The target was a barstar (barnase inhibitor) domain-containing protein from Psychrobacter.

Target sequence: MNNYDYKIGKLNGILEAFQWVNSKTNYGYDFTIEILSGNDDLKKLATDHLKHLYPNATVHSKPIENWRDEFSKKLQEWLFEYIQIDIDPLNSHNKLQHINSGFTLFDIKSREHFINNFCDDLEDALGVVEVISVNIETDEWYEAYWHDFAFKGKNGAVFIHLGVSD

Starting minibinder: MRFLRFLLPVLKKALKKAEDGEKPDLAEKIRKLIEKIKEFLSKYNDSGGDFSPEAMKEYQKLVREAFEIILEFLRSQ

Folding the sequences together gives this model.
Amino acid sequence: MNNYDYKIGKLNGILEAFQWVNSKTNYGYDFTIEILSGNDDLKKLATDHLKHLYPNATVHSKPIENWRDEFSKKLQEWLFEYIQIDIDPLNSHNKLQHINSGFTLFDIKSREHFINNFCDDLEDALGVVEVISVNIETDEWYEAYWHDFAFKGKNGAVFIHLGVSD
Amino acid sequence: MRFLRFLLPVLKKALKKAEDGEKPDLAEKIRKLIEKIKEFLSKYNDSGGDFSPEAMKEYQKLVREAFEIILEFLRSQ
Repeated sequence: MNNYDYKIGKLNGILEAFQWVNSKTNYGYDFTIEILSGNDDLKKLATDHLKHLYPNATVHSKPIENWRDEFSKKLQEWLFEYIQIDIDPLNSHNKLQHINSGFTLFDIKSREHFINNFCDDLEDALGVVEVISVNIETDEWYEAYWHDFAFKGKNGAVFIHLGVSD
Repeated sequence: MRFLRFLLPVLKKALKKAEDGEKPDLAEKIRKLIEKIKEFLSKYNDSGGDFSPEAMKEYQKLVREAFEIILEFLRSQ
């Protein structure tokens, strides 16, 4: 296993652990990193990736200038904040739930450190050069809500999916 | 459709807290979204999970609005 595949696999494993921990109700999160193969530009790599499963889809993309800020914000939302919808976010006992649930392993500072370390490791693995946000439009079922990203770096390209379905 | 039905009690609780906290702009956003969800559920009396493309897109839009407004509410606390 080369160093790149190992590093990406580790990051994907971290996301899969969070999807399991966060899936506490009758709806399921799906958090993945997938290696994109090929020598095409990033938009084509991402489009071909999605059209493999959704051939009739239209795939939109938008460049991200400050990927670190935008991606870390979405990671925080998907890994730590959206799961509060499943818990009683309006109850003063949220502190007690934080102690007794998977996300209570991290206070706010620990969440920030974790997100920063994840982004540092992603940068180290890829040598990031370009990031786009990706949005699929299709008449087939995809997800209930999602954010997709594609990253191209010196070492390769990846597609990152953060989503939830019924 | 179970996801939207699950979200209604959460949104109603958020509405009450926004009203009690004297946040009328947020409360109005939540109230409007609750009405949109109720209208969607009334219009699409479906238990099978399959949608027309139009219904699916409306469902996805309502879920997005709900996630975004609940985050706005949580961050306002």

Every structure here was predicted, and every effect on binding was computed from those models rather than measured.

## Mutant 1: L74M

The first swap, L74M, fell near the end of the binder's third helix, where Leu74 rested against the target's Gln84 and Pro89. The mutant ranked about level with the starting design, which remained the baseline. Met74 still reached Gln84 but no longer met Pro89. Methionine is similar in bulk to leucine, though unbranched and more flexible, and it apparently served about as well.

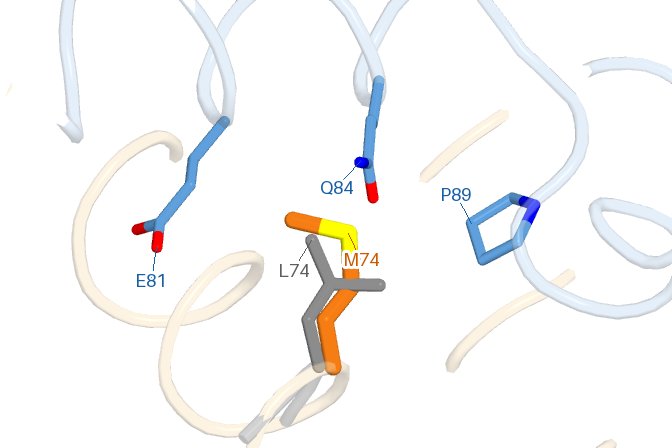
L74M beside the target's Glu81, Gln84 and Pro89, with the old side chain in gray, the new one in orange and target residues in blue. Each close-up shows one of several predicted models, with close polar atoms joined by dashes; a bond that most other predictions lack is treated as absent in the text.

## Mutant 2: Y59N/V63T

Y59N/V63T changed neighboring turns of the third helix. Tyr59 lay against the target's Trp141 and hydrogen-bonded to its Asp166, while Val63 touched the target's strand residues Ala144 and Tyr145.

This mutant ranked worse, and the baseline stood. Asn59 kept the bond to Asp166 but lost Trp141, and Thr63 retained valine's partners. Losing an aromatic ring beside the tryptophan was a plausible cost. So was putting a hydroxyl into a nonpolar contact, and the pair could not separate those explanations.

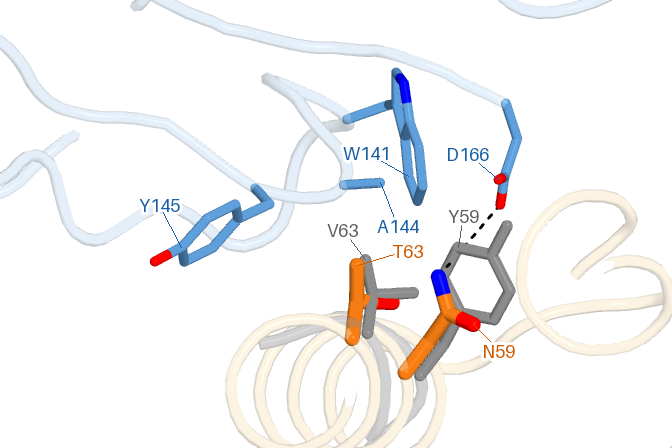
Y59N/V63T with the target's Trp141, Ala144, Tyr145 and Asp166.

## Mutant 3: R64Q

R64Q replaced a third-helix arginine that leaned on the target's Tyr145. The ranking hardly moved, so the swap was set aside. Gln64 leaned on the same tyrosine. Arginine can interact favorably with an aromatic ring through its positive charge, but a neutral side chain seemed to be enough here.

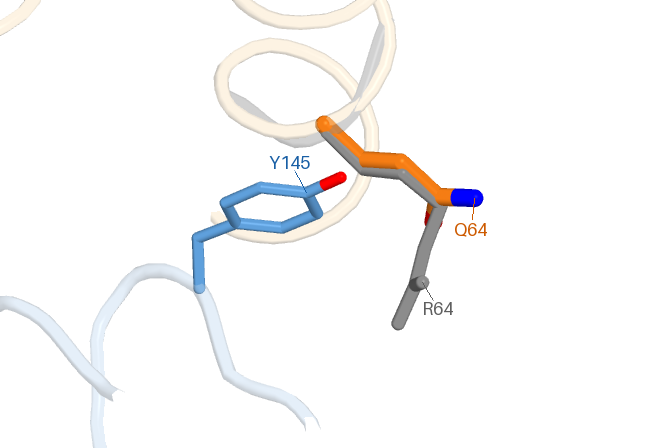
R64Q next to the target's Tyr145.

## Mutant 4: I70L

Further along that helix, Ile70 touched Ile85 in a target loop, and I70L exchanged it for its isomer. The mutant scored above the baseline and took its place.

Leu70 still met Ile85, and the binder's Leu74 now joined that contact, while its Phe6 lost touch with the target's Tyr27. Leucine branches farther from the backbone than isoleucine and generally sits more comfortably in a helix. The gain may therefore have come from a better fit around Ile85, a steadier helix, or both.

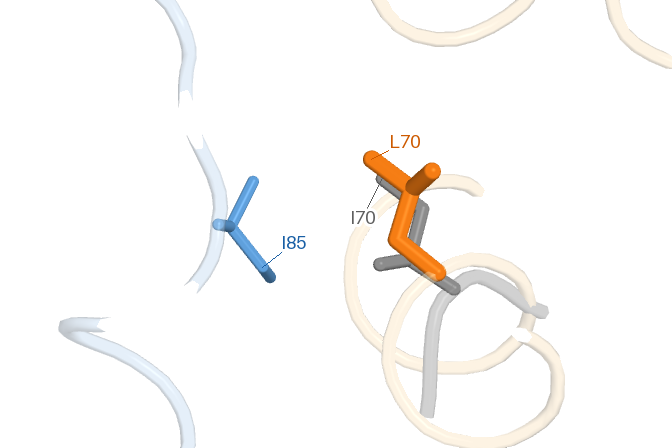
I70L against the target's Ile85.

## Mutant 5: R75D

Near the binder's C-terminus, Arg75 formed salt bridges with Glu77 and Glu81 on a target helix. R75D reversed its charge.

The result ranked far worse, and the baseline kept its arginine. The prediction no longer placed the binder with confidence, so no new contacts could be trusted. Most likely the swap both removed an electrostatic anchor and brought a negative charge up to an already acidic patch.

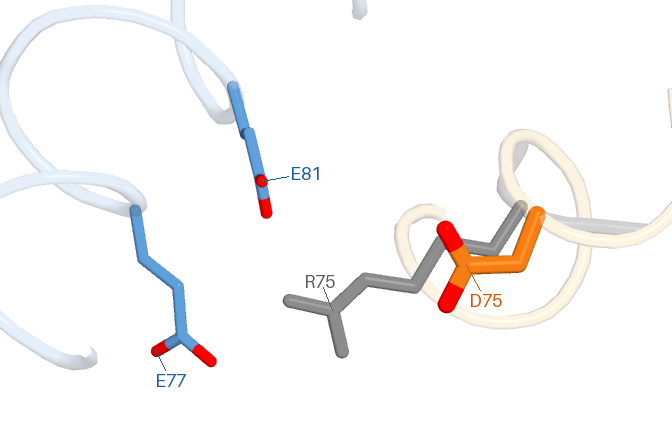
R75D with the target's Glu77 and Glu81.

## Mutant 6: F6Q

F6Q lay in the binder's first helix, where Phe6 had no consistent target partner in the baseline. The two designs came out roughly even, and phenylalanine stayed. Gln6 touched the target's Asn26 and hydrogen-bonded to it. An exposed polar group gives up bonds to water when it pairs with another, which may be why this contact brought no clear predicted benefit.

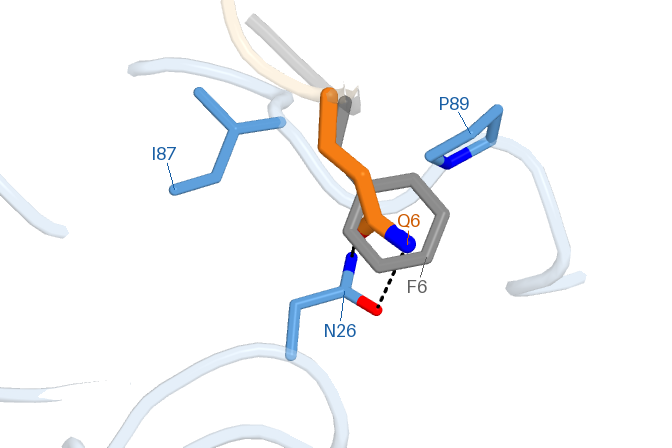
F6Q near the target's Asn26, Ile87 and Pro89.

## Mutant 7: V10P

One turn along, Val10 sat against the target's Ile87, and V10P put a proline there. The mutant scored neither clearly above nor below the baseline and was not kept. Pro10 touched the target's Ile85 instead. Proline lacks the backbone hydrogen that a helix needs and often kinks one, so this tolerance said little about how well the binder would fold.

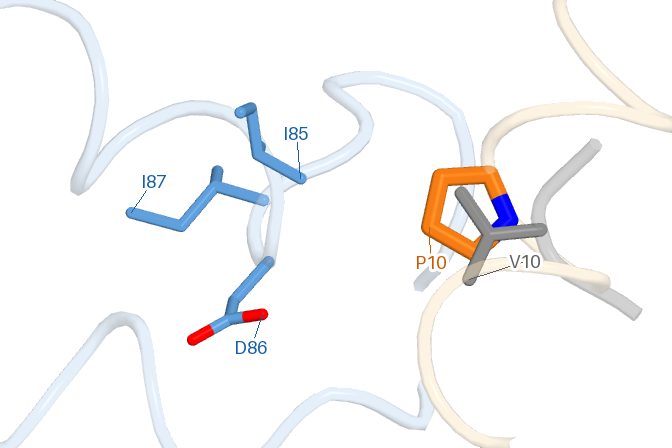
V10P alongside the target's Ile85, Asp86 and Ile87.

## Mutant 8: F3L

F3L trimmed an aromatic residue at the start of the first helix. In the baseline, Phe3 spread across the target's Tyr27, Ala144, Val164, Ser165 and Asp166.

This one ranked better and became the baseline, carrying I70L with it. Leu3 kept Tyr27 and Val164, and its backbone hydrogen-bonded to Asp166. Elsewhere, the binder's Phe6 picked up the target's Asn26, and its Val10 picked up Ile85. The smaller side chain probably let the helix settle with its end toward Asp166. Free backbone NH groups at the start of a helix are natural partners for an acidic residue.

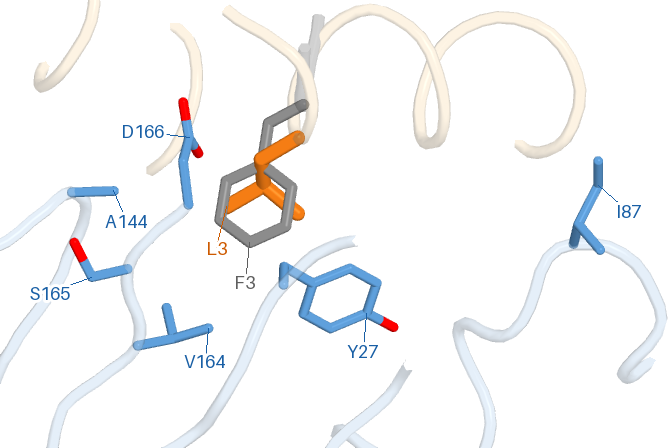
F3L among the target's Tyr27, Ala144, Val164, Ser165 and Asp166.

## Mutant 9: V10N/K13R

V10N/K13R altered the face of the first helix that met the target's loop around Ile87. Val10 touched Ile85 and Ile87, while Lys13 hydrogen-bonded to the Ile87 backbone and formed a salt bridge with Asp88.

There was no real change in rank, and neither swap was adopted. Asn10 stayed against Ile85 and bonded to the Ile87 backbone, whereas Arg13 only grazed Asp86 and Asp88. The binder's Leu3 also gained side-on contact with the target's Asp166. Either the gains offset the losses, or the lysine's bonds had contributed little.

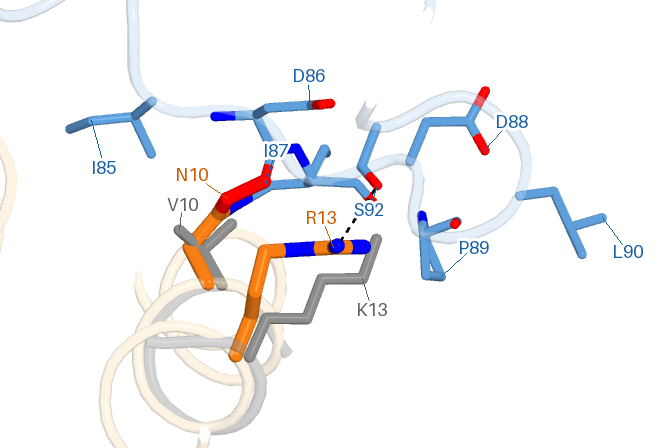
V10N/K13R along the target's loop, including Ile85, Asp86, Ile87 and Asp88.

## Mutant 10: R64Y/F73H

Both swaps in R64Y/F73H were in the third helix. Arg64 rested on the target's Tyr145, and Phe73 on its Leu90.

The pair scored far below the baseline and was dropped. Tyr64 still met Tyr145, and the binder's Glu68 gained a hydrogen bond to that residue. His73, however, found no lasting partner, and the binder's Phe67 lost the target's Ile85. A more polar ring at 73 may have loosened the hydrophobic packing on this side. Since neither swap was tested alone, the bulky Tyr64 could also have been responsible.

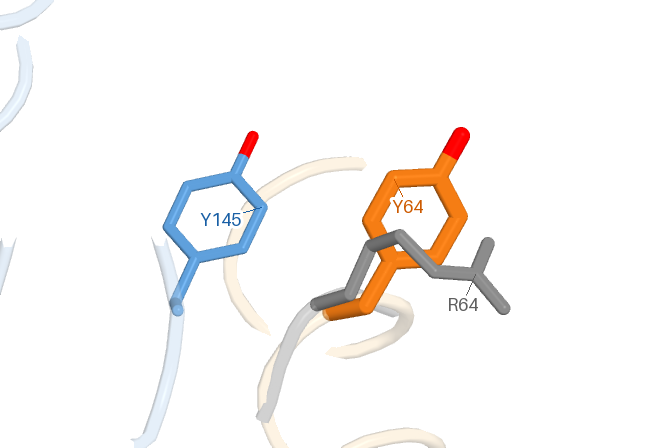
The R64Y swap of this pair, beside the target's Tyr145.

## Mutant 11: K13M/F73I

K13M/F73I changed one residue in each contacting helix. Lys13 bonded to the target's Ile87 backbone and Asp88, and Phe73 touched its Leu90.

The mutant ranked worse, leaving the baseline as it was. Neither Met13 nor Ile73 held a consistent contact. The binder's Leu74 gained the target's Glu81, but Leu3 lost Val164, and both Val10 and Phe67 lost Ile85.

Both mutants that replaced Phe73 had now lost the contact between Phe67 and Ile85, hinting that the phenylalanine helped support that region. Removing the charge at 13 remained another possible cause.

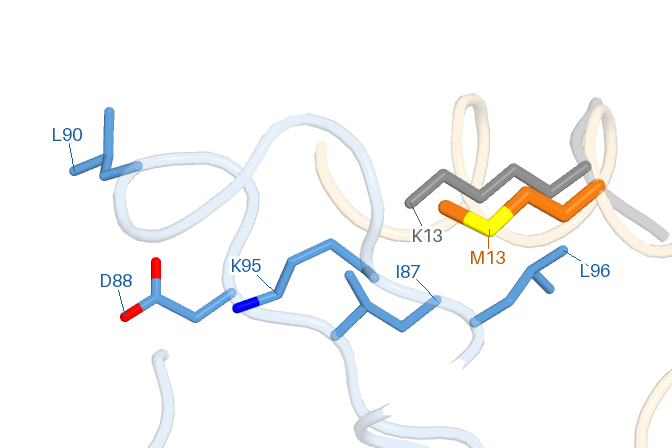
The K13M swap of this pair, near the target's Ile87, Asp88 and Leu90.

## Mutant 12: V10T

V10T put a hydroxyl in place of a methyl group on Val10, which touched the target's Ile85 and Ile87. The ranking was essentially unchanged, and valine stayed in the baseline. Thr10 merely brushed Ile85 and Asp86. Together with the proline and asparagine results, this suggested that predicted binding depended little on position 10.

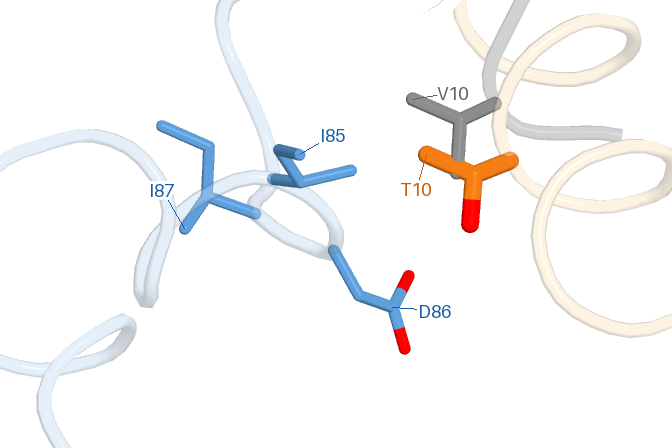
V10T beside the target's Ile85, Asp86 and Ile87.

## Mutant 13: R2A/R64K

In R2A/R64K, the first swap shortened Arg2, which made only glancing contact with the target's Asn26 and Asp166 from the start of the first helix. The second replaced Arg64, the neighbor of the target's Tyr145.

The mutant tied roughly with the baseline and was not carried forward. Ala2 hydrogen-bonded to Asp166 through its backbone, Lys64 stayed on Tyr145, and the binder's Phe6 lost Asn26. Neither arginine appeared essential: a backbone bond needs no long side chain, and lysine, like glutamine earlier, could lie against the ring.

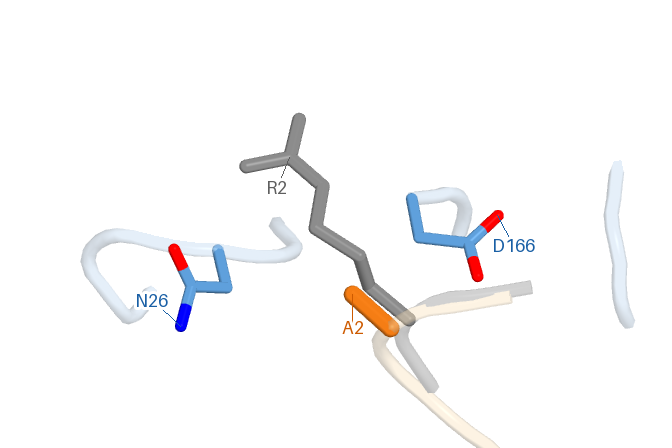
The R2A swap of this pair, with the target's Asn26 and Asp166.

## Mutant 14: P53V

Pro53 sat at the start of the third helix, against Asp139 in a target loop. P53V ranked about the same as the baseline, so proline remained. Val53 made the same contact, although the binder's Val10 lost the target's Ile85. Either compact side chain seemed adequate at this end of the interface.

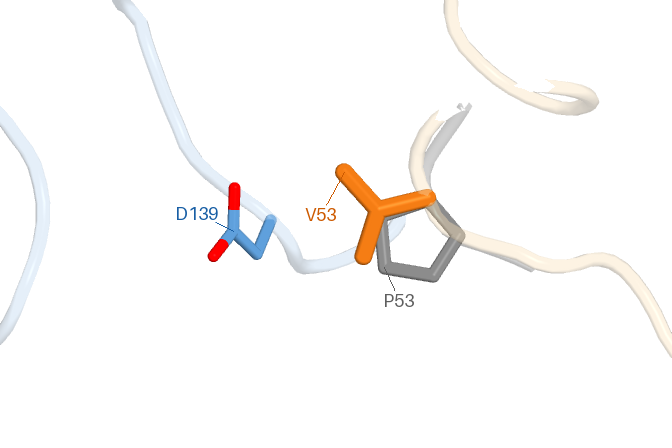
P53V next to the target's Asp139.

## Mutant 15: V10T/L74R

V10T/L74R combined the threonine swap in the first helix with an arginine in the third. Val10 touched the target's Ile85 and Ile87, and Leu74 touched its Gln84.

The combination scored above the baseline and replaced it, adding both swaps to F3L/I70L. Thr10 rested on Ile85. Arg74 lay along Gln84 and also hydrogen-bonded to its backbone.

Because V10T alone had made no clear difference on the same baseline, L74R was the likelier source of the gain, though it was never tested singly. Arginine could keep the side-chain contact while donating a bond that leucine and methionine could not. Its charge may also have suited this acidic surface.

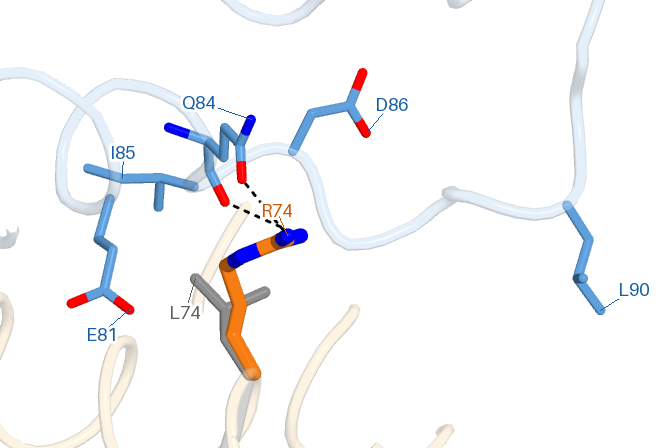
The L74R swap of this pair, among the target's Glu81, Gln84, Ile85, Asp86 and Leu90.

## Mutant 16: Y59Q

Y59Q replaced the third-helix tyrosine that lay against the target's Trp141 and hydrogen-bonded to its Asp166. It ranked worse, and the baseline kept Tyr59.

Gln59 still touched Trp141 but lost the bond to Asp166, the reverse of what asparagine had done. Tyrosine probably suited the site because it supplied both a broad ring and a far-reaching hydroxyl. Each amide managed only one of those jobs, although the asparagine result had also included V63T.

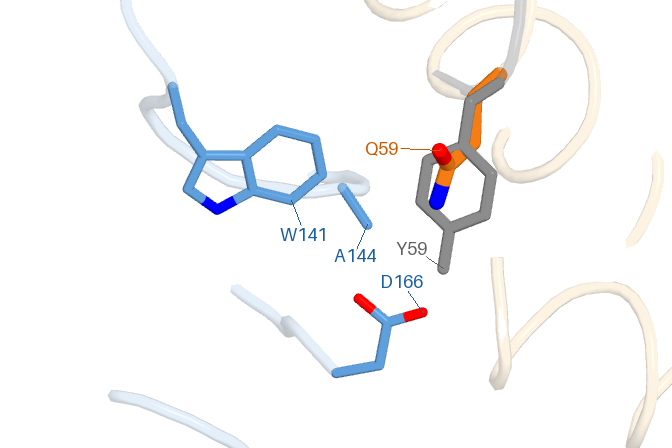
Y59Q with the target's Trp141, Ala144 and Asp166.

## What the predictions favored

The best design overall was mutant 15, carrying F3L/V10T/I70L/L74R. It ranked far better than the starting design, and its interface was predicted with confidence.

Final minibinder: MRLLRFLLPTLKKALKKAEDGEKPDLAEKIRKLIEKIKEFLSKYNDSGGDFSPEAMKEYQKLVREAFEILLEFRRSQ

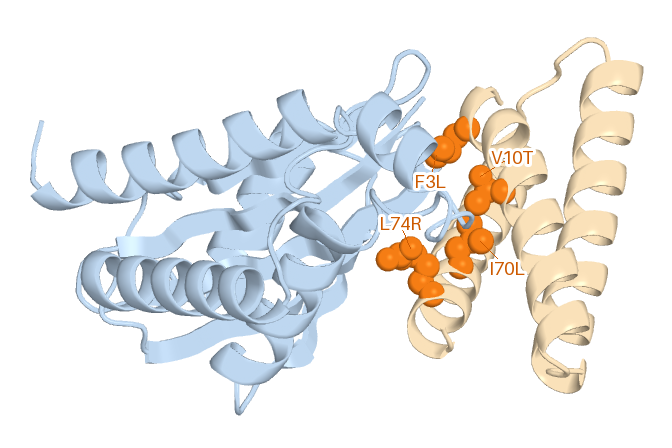
The final complex, with the target in pale blue, the binder in pale orange and the side chains that differed from the start as orange spheres.

The binder's third helix carried most of the modelled interface. At one end, Met56 and Tyr59, with nearby Phe51, gathered around the target's Trp141, and the predictions favored tyrosine at 59 to reach Asp166 as well. In the middle, Gln60 bonded to the target's Glu143 backbone and Val63 met its Ala144. The binder's Phe67, Leu70 and Leu71 then covered the patch around the target's Tyr82 and Ile85, with leucine preferred to isoleucine at 70. Of these, positions 51, 56, 60, 67 and 71 were never varied, so their roles rested on contacts alone.

At the far end, the predictions favored arginines: Arg74 for the target's Gln84 backbone and Arg75 for its Glu77 and Glu81. On the first helix, they preferred leucine to phenylalanine at 3, beside the target's Tyr27 and Val164, with the binder's opening backbone bonded to Asp166. Positions 2, 6, 10 and 53 tolerated the replacements tried, and 64 accepted glutamine or lysine.

Above all, the predictions argued against an acidic residue at 75, and they also disfavored trading Tyr59 for an amide. Replacing Phe73 looked risky too, though that evidence came only from paired swaps and the residue had no steady target contact in the final model.